# Fitting a minibinder to a Fido domain-containing protein

The starting design is a helical minibinder of 64 residues, set against a Fido domain-containing protein from the Patescibacteria group.

Target sequence: MPKYLSEAEILLIHSRVVDETGGLHGIRDWNAIQSVVGQPQQAVFGEELYPTLFLKAAVYARNIIAHHPFLDGNKRTGITVASVFLSDNGYAIEAKDGEFYELALRIAEDKLEYAEIAEWFESRTTKVRVAKPRGKRKKS

Starting design: VNELQEIAEALVEAARNGFSDDSLKKARKIFKKNGFDDDDLEKFISLVIRIDRFLKKFKDFPFA

Predicted complex (target, then binder):
């Protein structure tokens, strides 16, 4: 089962992004934040709308960048949220300087579709899952 | 909603102060007030550290 980001985690990511890299703190659209929290795990009749980790990461990034839930820092926040989500699920992103910014611009200006963004993430990630814990607290 | 903003602000303030003992005590109180325990606090501190490492990749990223 994927590890999703909570509302608290998304707000923390945004607050730290703007605090560290500049920009205004603040929420522009609370309904957009609720959509960001819920949409990656959305299912209809028991079937997930976004069935891969990379599509889910694309939903996080695109919804934050395009829907502007925050007053400032939406591009940086969207990429960071997607990267944290993938990292929580065992995938490390390797991108060259400027590639994250270029992706964020393409999402905002060229309106990249979820599948295109997912492909971008998949092509630049490696699986880094560690050996599973031995029978200790594993219960789902 | 204001509770979750309060959590985020407390963590960012603690990070600004280098996670000093006093700043962590303050953050812990705010977490507890809002229904978050010490395990949640440790998870969120870890998240801030991970965000900071990732943000080094945005050194020259314009504000946009």
């Amino acid at each position: 089962m994927p590890k999703y980001l909570s509302e608290a985690e998304i707000l923390l990511i945004h607050s730290r992004v703007v605090d560290e890299t500049g920009g205004l703190h603040g929420i522009r659209d609370w309904n957009a934040i609720q959509s960001v929290v819920g949409q990656p795990q959305q299912a209809v009749f028991g079937e997930e709308l976004y069935p891969t980790l990379f599509l889910k990461a694309a939903v996080y990034a695109r919804n934050i960048i395009a829907h502007h839930p925050f007053l400032d820092g939406n591009k940086r926040t969207g990429i960071t949220v997607a990267s944290v989500f993938l990292s929580d699920n065992g995938y490390a992103i390797e991108a060259k300087d400027g590639e994250f910014y270029e992706l964020a611009l393409r999402i905002a200006e060229d309106k990249l579709e979820y599948a295109e963004i997912a492909e971008w993430f998949e092509s630049r990630t490696t699986k880094v899952r560690v050996a599973k814990p031995r029978g200790k607290r594993k219960k789902s | 909603v204001n509770e979750l903003q309060e959590i985020a602000e407390a963590l960012v303030e603690a990070a600004r102060n280098g996670f000093s003992d006093d700043s962590l005590k303050k953050a812990r109180k705010i977490f507890k007030k809002n229904g978050f325990d010490d395990d949640d606090l440790e998870k969120f501190i870890s998240l801030v550290i991970r965000i900071d490492r990732f943000l080094k990749k945005f050194k020259d990223f314009p504000f946009a």

The binder's first and third helices lie along the target helix bearing L12, I13 and R16, while its tail reaches target R76, F100 and Y101. All structures and binding outcomes here are computed, and none comes from measurement. Each round makes substitutions in the binder and compares the result with the parent sequence, the best design so far.

## Round 1: A8E and F58Y

Problem: How do A8E and F58Y look for binding?

Solution: Poor; predicted binding deteriorates, and the parent sequence stays. In helix 1, E8 keeps alanine's contacts with target L11 and L12 and hydrogen-bonds to target S15. In a loop, Y58 stays on target F100 and bonds to the target's A95 backbone. Burying these polar groups may cost more than the bonds repay, though neither substitution is isolated.

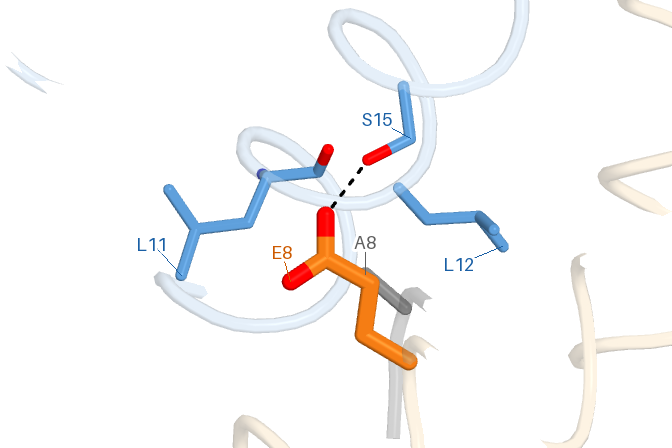
A8E with target L11, L12 and S15; close-ups show the old side chain gray, the new one orange and target residues blue. These views use one predicted model apiece and draw its polar contacts as dashes; the text counts only contacts that most of the models share.

## Round 2: R16I and K43R

Problem: Is binding gained or reduced with R16I and K43R?

Solution: Sharply reduced in the prediction, so both are dropped. R43 preserves lysine's salt bridge to target E9, but I16 forfeits the binder's bridge to target D19 and finds no lasting partner. That makes R16I the likelier culprit, without proving it.

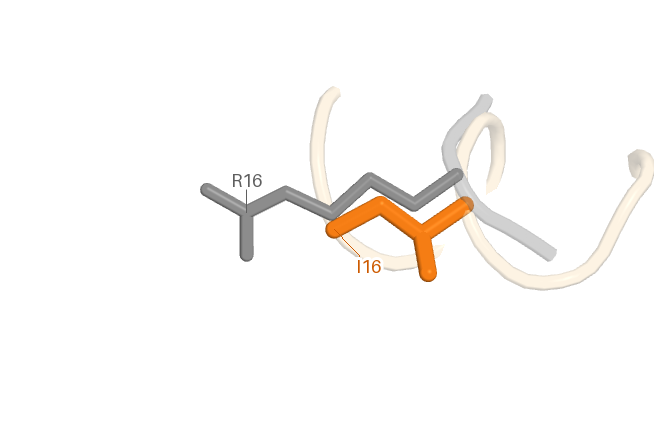
R16I, with the old binder overlaid on the new pose and no target residue close enough to draw.

## Round 3: L4V

Problem: Is L4V likely to make the binder stickier toward the target?

Solution: No, likely less sticky, and it is discarded. Valine keeps leucine's contacts with target E7 and A8 and adds target L11, but binder V12 loses target R16 and D19. The shorter side chain may reseat helix 1 unfavorably.

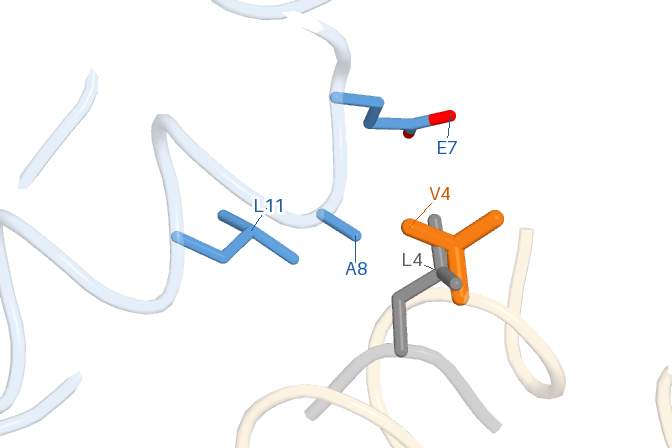
L4V with target E7, A8 and L11.

## Round 4: A15M

Problem: Would you expect A15M to destabilise the complex?

Solution: Yes, it is likely much less stable, so alanine stays. Methionine rests against target R16, which alanine only grazes, while binder V12 loses target D19. Crowding beside helix 1 is possible, but the contacts hardly explain so large a drop.

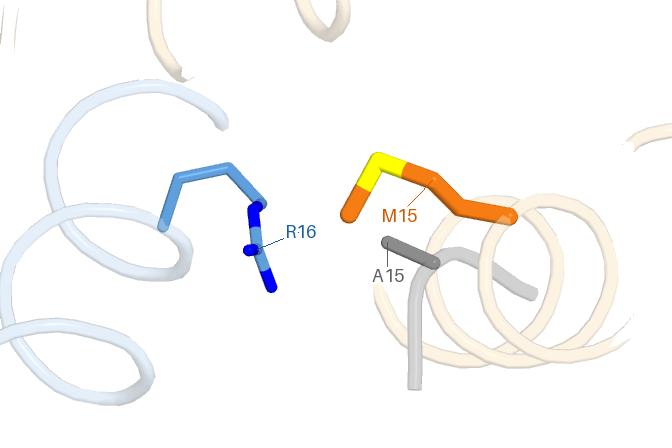
A15M with target R16.

## Round 5: F44Q

Problem: Is the F44Q variant a poorer binder than the parent sequence?

Solution: Yes, a far poorer one by prediction, and it is set aside. In helix 3, F44 covers target A8, E9 and L12, whereas glutamine offers only a hydrogen bond to target E9. That bond apparently cannot replace a broad nonpolar ring.

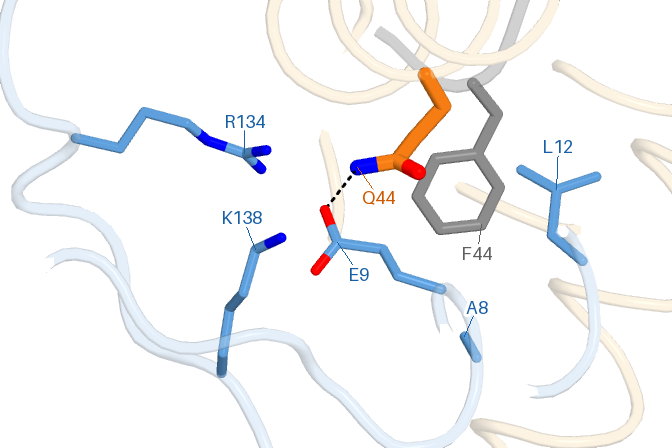
F44Q with target A8, E9 and L12.

## Round 6: L47V

Problem: How does L47V look for binding?

Solution: Very poor; modelled binding deteriorates greatly, and leucine remains. From helix 3, L47 reaches target E9, L12, I13 and V84. Valine reaches only target L12 and I13, probably leaving a hydrophobic hollow underfilled.

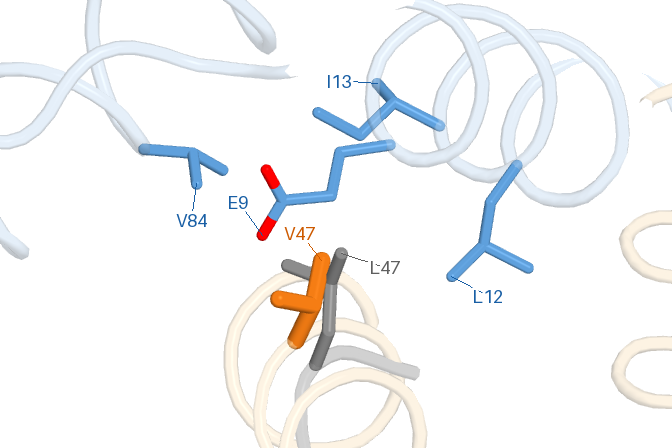
L47V with target E9, L12, I13 and V84.

## Round 7: I51F

Problem: Is binding gained or reduced with I51F?

Solution: Greatly reduced, the prediction says, so it is rejected. The ring keeps isoleucine's contacts with target I13 and R16 and adds target T80 and V84, but binder L47 loses target V84. The extra bulk may displace its neighbors in helix 3.

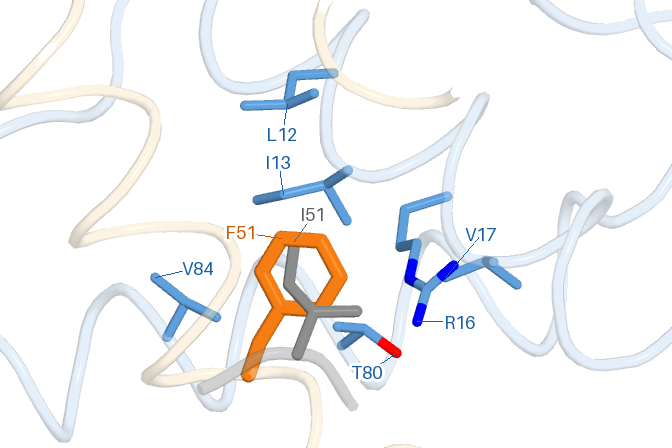
I51F with target I13, R16, T80 and V84.

## Round 8: I51Q

Problem: Is I51Q likely to make the binder stickier?

Solution: No, likely far less sticky, and isoleucine stays. Glutamine still touches target I13 and R16 and hydrogen-bonds to the target's I13 backbone. An amide probably suits this largely nonpolar site poorly; together with I51F, this suggests that both shape and polarity matter.

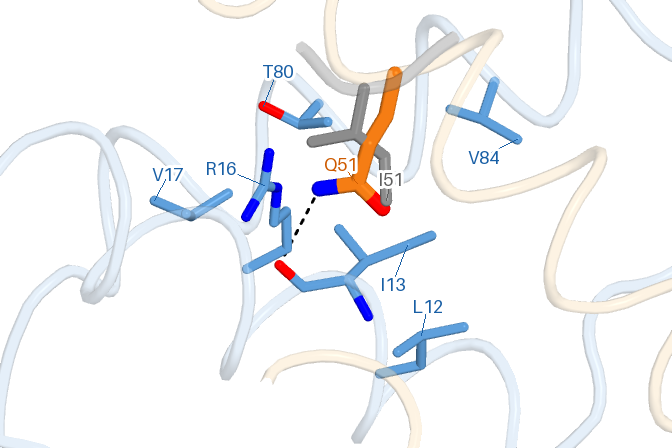
I51Q with target I13 and R16.

## Round 9: L11D and F61V

Problem: Would you expect L11D and F61V to destabilise the complex?

Solution: Yes, probably severely, and neither is kept. D11 puts a charge against target L12, where leucine offers a nonpolar match. In helix 4, V61 keeps target Y101 but trades phenylalanine's contact with target R76 for target D97. Either could be responsible.

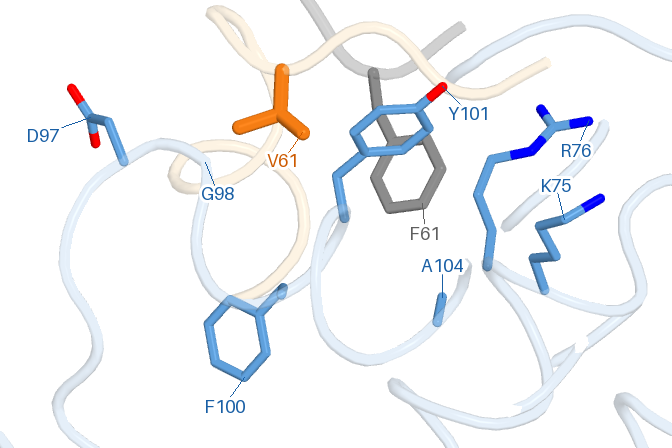
F61V with target R76, D97 and Y101.

## Round 10: D52Y and F63Q

Problem: Is the variant with D52Y and F63Q a poorer binder than the parent sequence?

Solution: Yes, it is predicted to be much poorer and goes no further. Y52 lies against target R16 and E20, removing aspartate's repulsion with the latter but also its salt bridge to the former. Q63 gives up phenylalanine's contact with target R76 and merely brushes target Y101. Both losses could contribute.

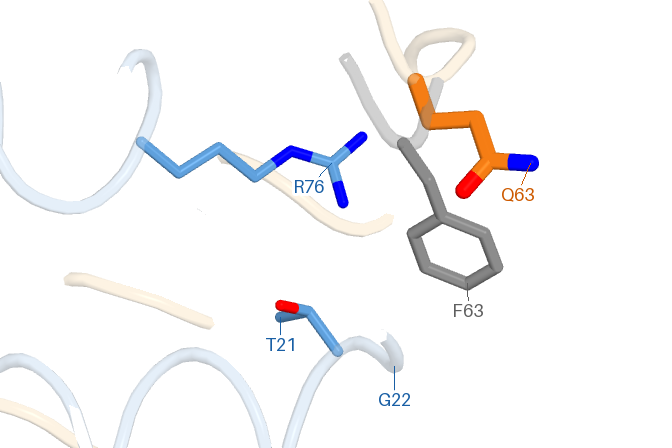
F63Q with target T21, G22 and R76.

## Round 11: L55Q

Problem: How does L55Q look for binding?

Solution: Unremarkable, with predicted binding about unchanged, so the parent sequence stands. Leucine touches target V17, E20 and T21, while glutamine keeps only target V17. Binder F58 and F61 pick up target R76 and K75 respectively, which may compensate.

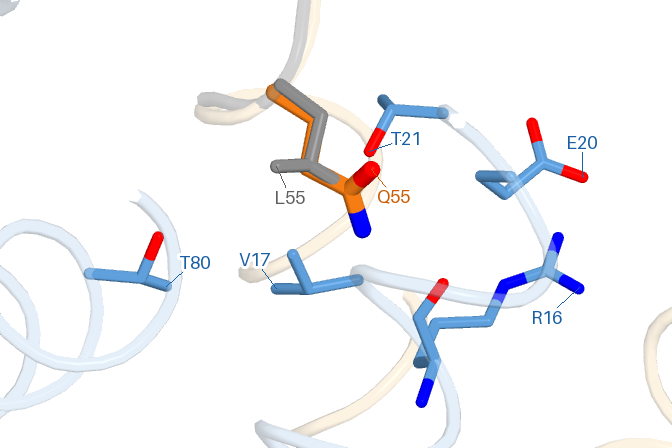
L55Q with target V17, E20 and T21.

## Round 12: V48F

Problem: Is binding gained or reduced with V48F?

Solution: Gained, by prediction, and V48F enters the parent sequence. Phenylalanine meets the same target L12 and R16 as valine, and binder I51 now reaches target T80. The ring plausibly covers more of the target's leucine and of its arginine's long side chain.

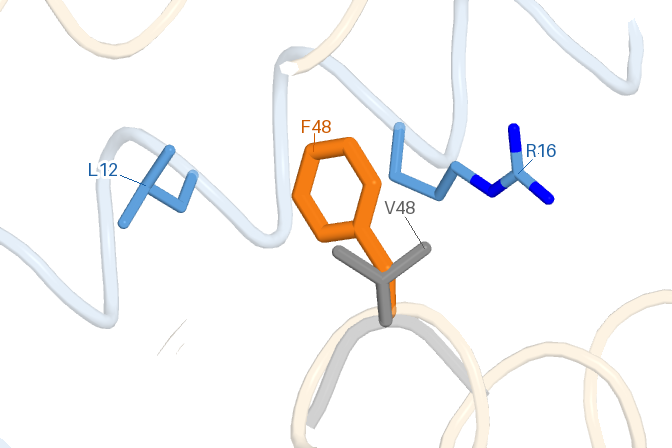
V48F with target L12 and R16.

## Round 13: A64L

Problem: Is A64L likely to make the binder stickier?

Solution: Yes, likely stickier, and it is carried forward. The terminal alanine only skims target D72, G73 and R76, whereas leucine nestles against target K75, R76, Y101 and A104. It probably anchors the tail among their nonpolar parts, although the pose also shifts.

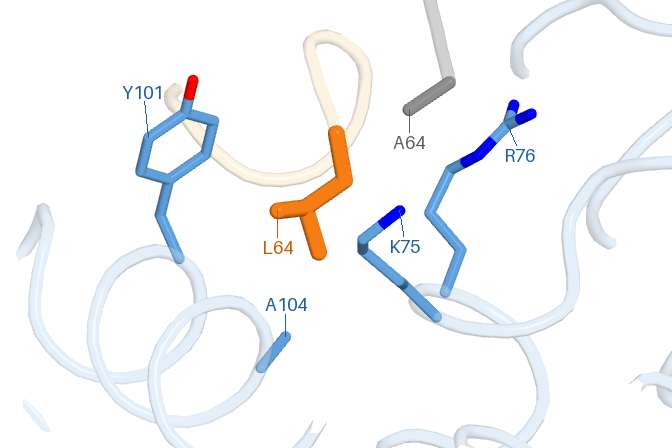
A64L with target K75, R76, Y101 and A104, the old binder overlaid on the new pose.

## Round 14: F44L and I51L

Problem: Would you expect F44L and I51L to destabilise the complex?

Solution: Yes, a large loss of stability is expected, so both are dropped. L44 touches target A8, E9 and L12 as phenylalanine does, but with a smaller surface. L51 keeps target I13 and R16 and loses target T80. This round alone cannot divide the blame.

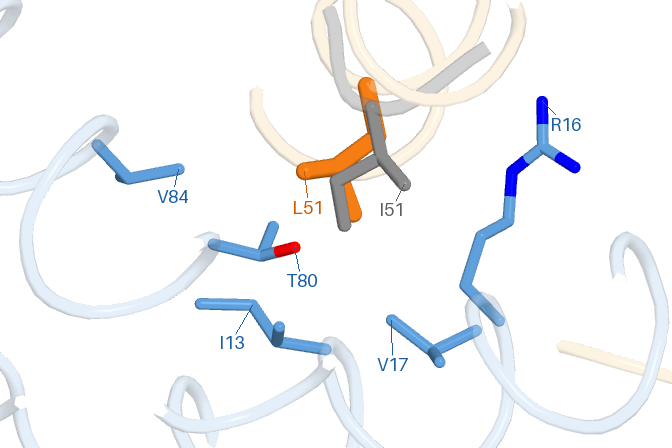
I51L with target I13, R16 and T80.

## Round 15: I51L

Problem: Is the variant with I51L alone a poorer binder than the parent sequence?

Solution: Yes, poorer in the prediction, and it is not kept. Leucine again misses target T80, and binder F54 loses target T80 and F100. Since phenylalanine and glutamine also fare badly here, isoleucine's particular branched, nonpolar shape seems to matter. The steeper drop in round 14 suggests that F44L carries its own cost.

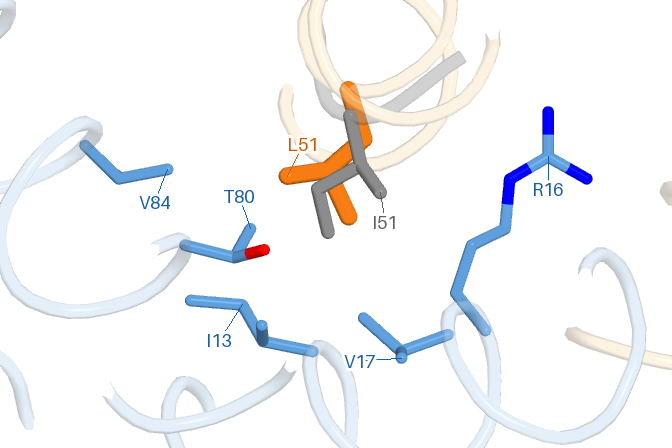
I51L alone with target I13, R16 and T80.

## Round 16: F61I and P62L

Problem: How do F61I and P62L look for binding?

Solution: Promising: predicted binding improves, and both are kept. I61 retains the ring's contacts with target R76, I79 and F100, and L62 retains proline's with target T21. Binder D60 gains hydrogen bonds to the backbone of target E99, F100 and Y101. Helix 4 may settle differently, perhaps freed by losing proline, but neither substitution can take the credit alone.

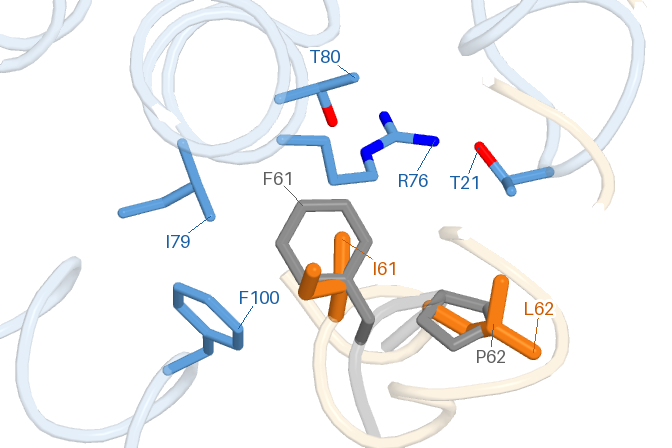
F61I and P62L with target T21, R76, I79 and F100.

## The resulting design

The best design carries V48F, F61I, P62L and A64L. It is predicted to bind far better than the start, and its interface is modelled with confidence.

Final sequence: VNELQEIAEALVEAARNGFSDDSLKKARKIFKKNGFDDDDLEKFISLFIRIDRFLKKFKDILFL

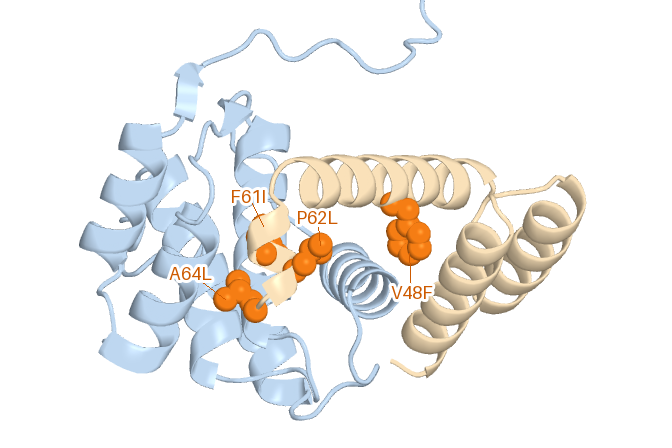
The final complex, with the target pale blue, the binder pale orange and side chains that differ from the start as orange spheres.

## What this target wants from a binder

The predictions favor a closely fitted nonpolar face on binder helix 3: aromatic rings at 44 and 48 over target L12, leucine at 47 against target I13, and isoleucine at 51 between target I13, R16 and T80. In helix 1, they prefer leucine to valine at 4 and alanine to methionine at 15.

They also favor a hydrophobic tail, with leucine at 64 against target K75, R76, Y101 and A104. I61 and L62 are supported as a pair, alongside D60 bonding to the target backbone. Salt bridges from binder R16 to target D19 and binder D52 to target R16 look worth keeping, though each is replaced only together with another substitution.

The predictions argue against shrinking positions 44 and 47, altering 51, or trading nonpolar packing at 44 or 51 for a hydrogen bond. Position 55 is more forgiving and accepts glutamine with little predicted change.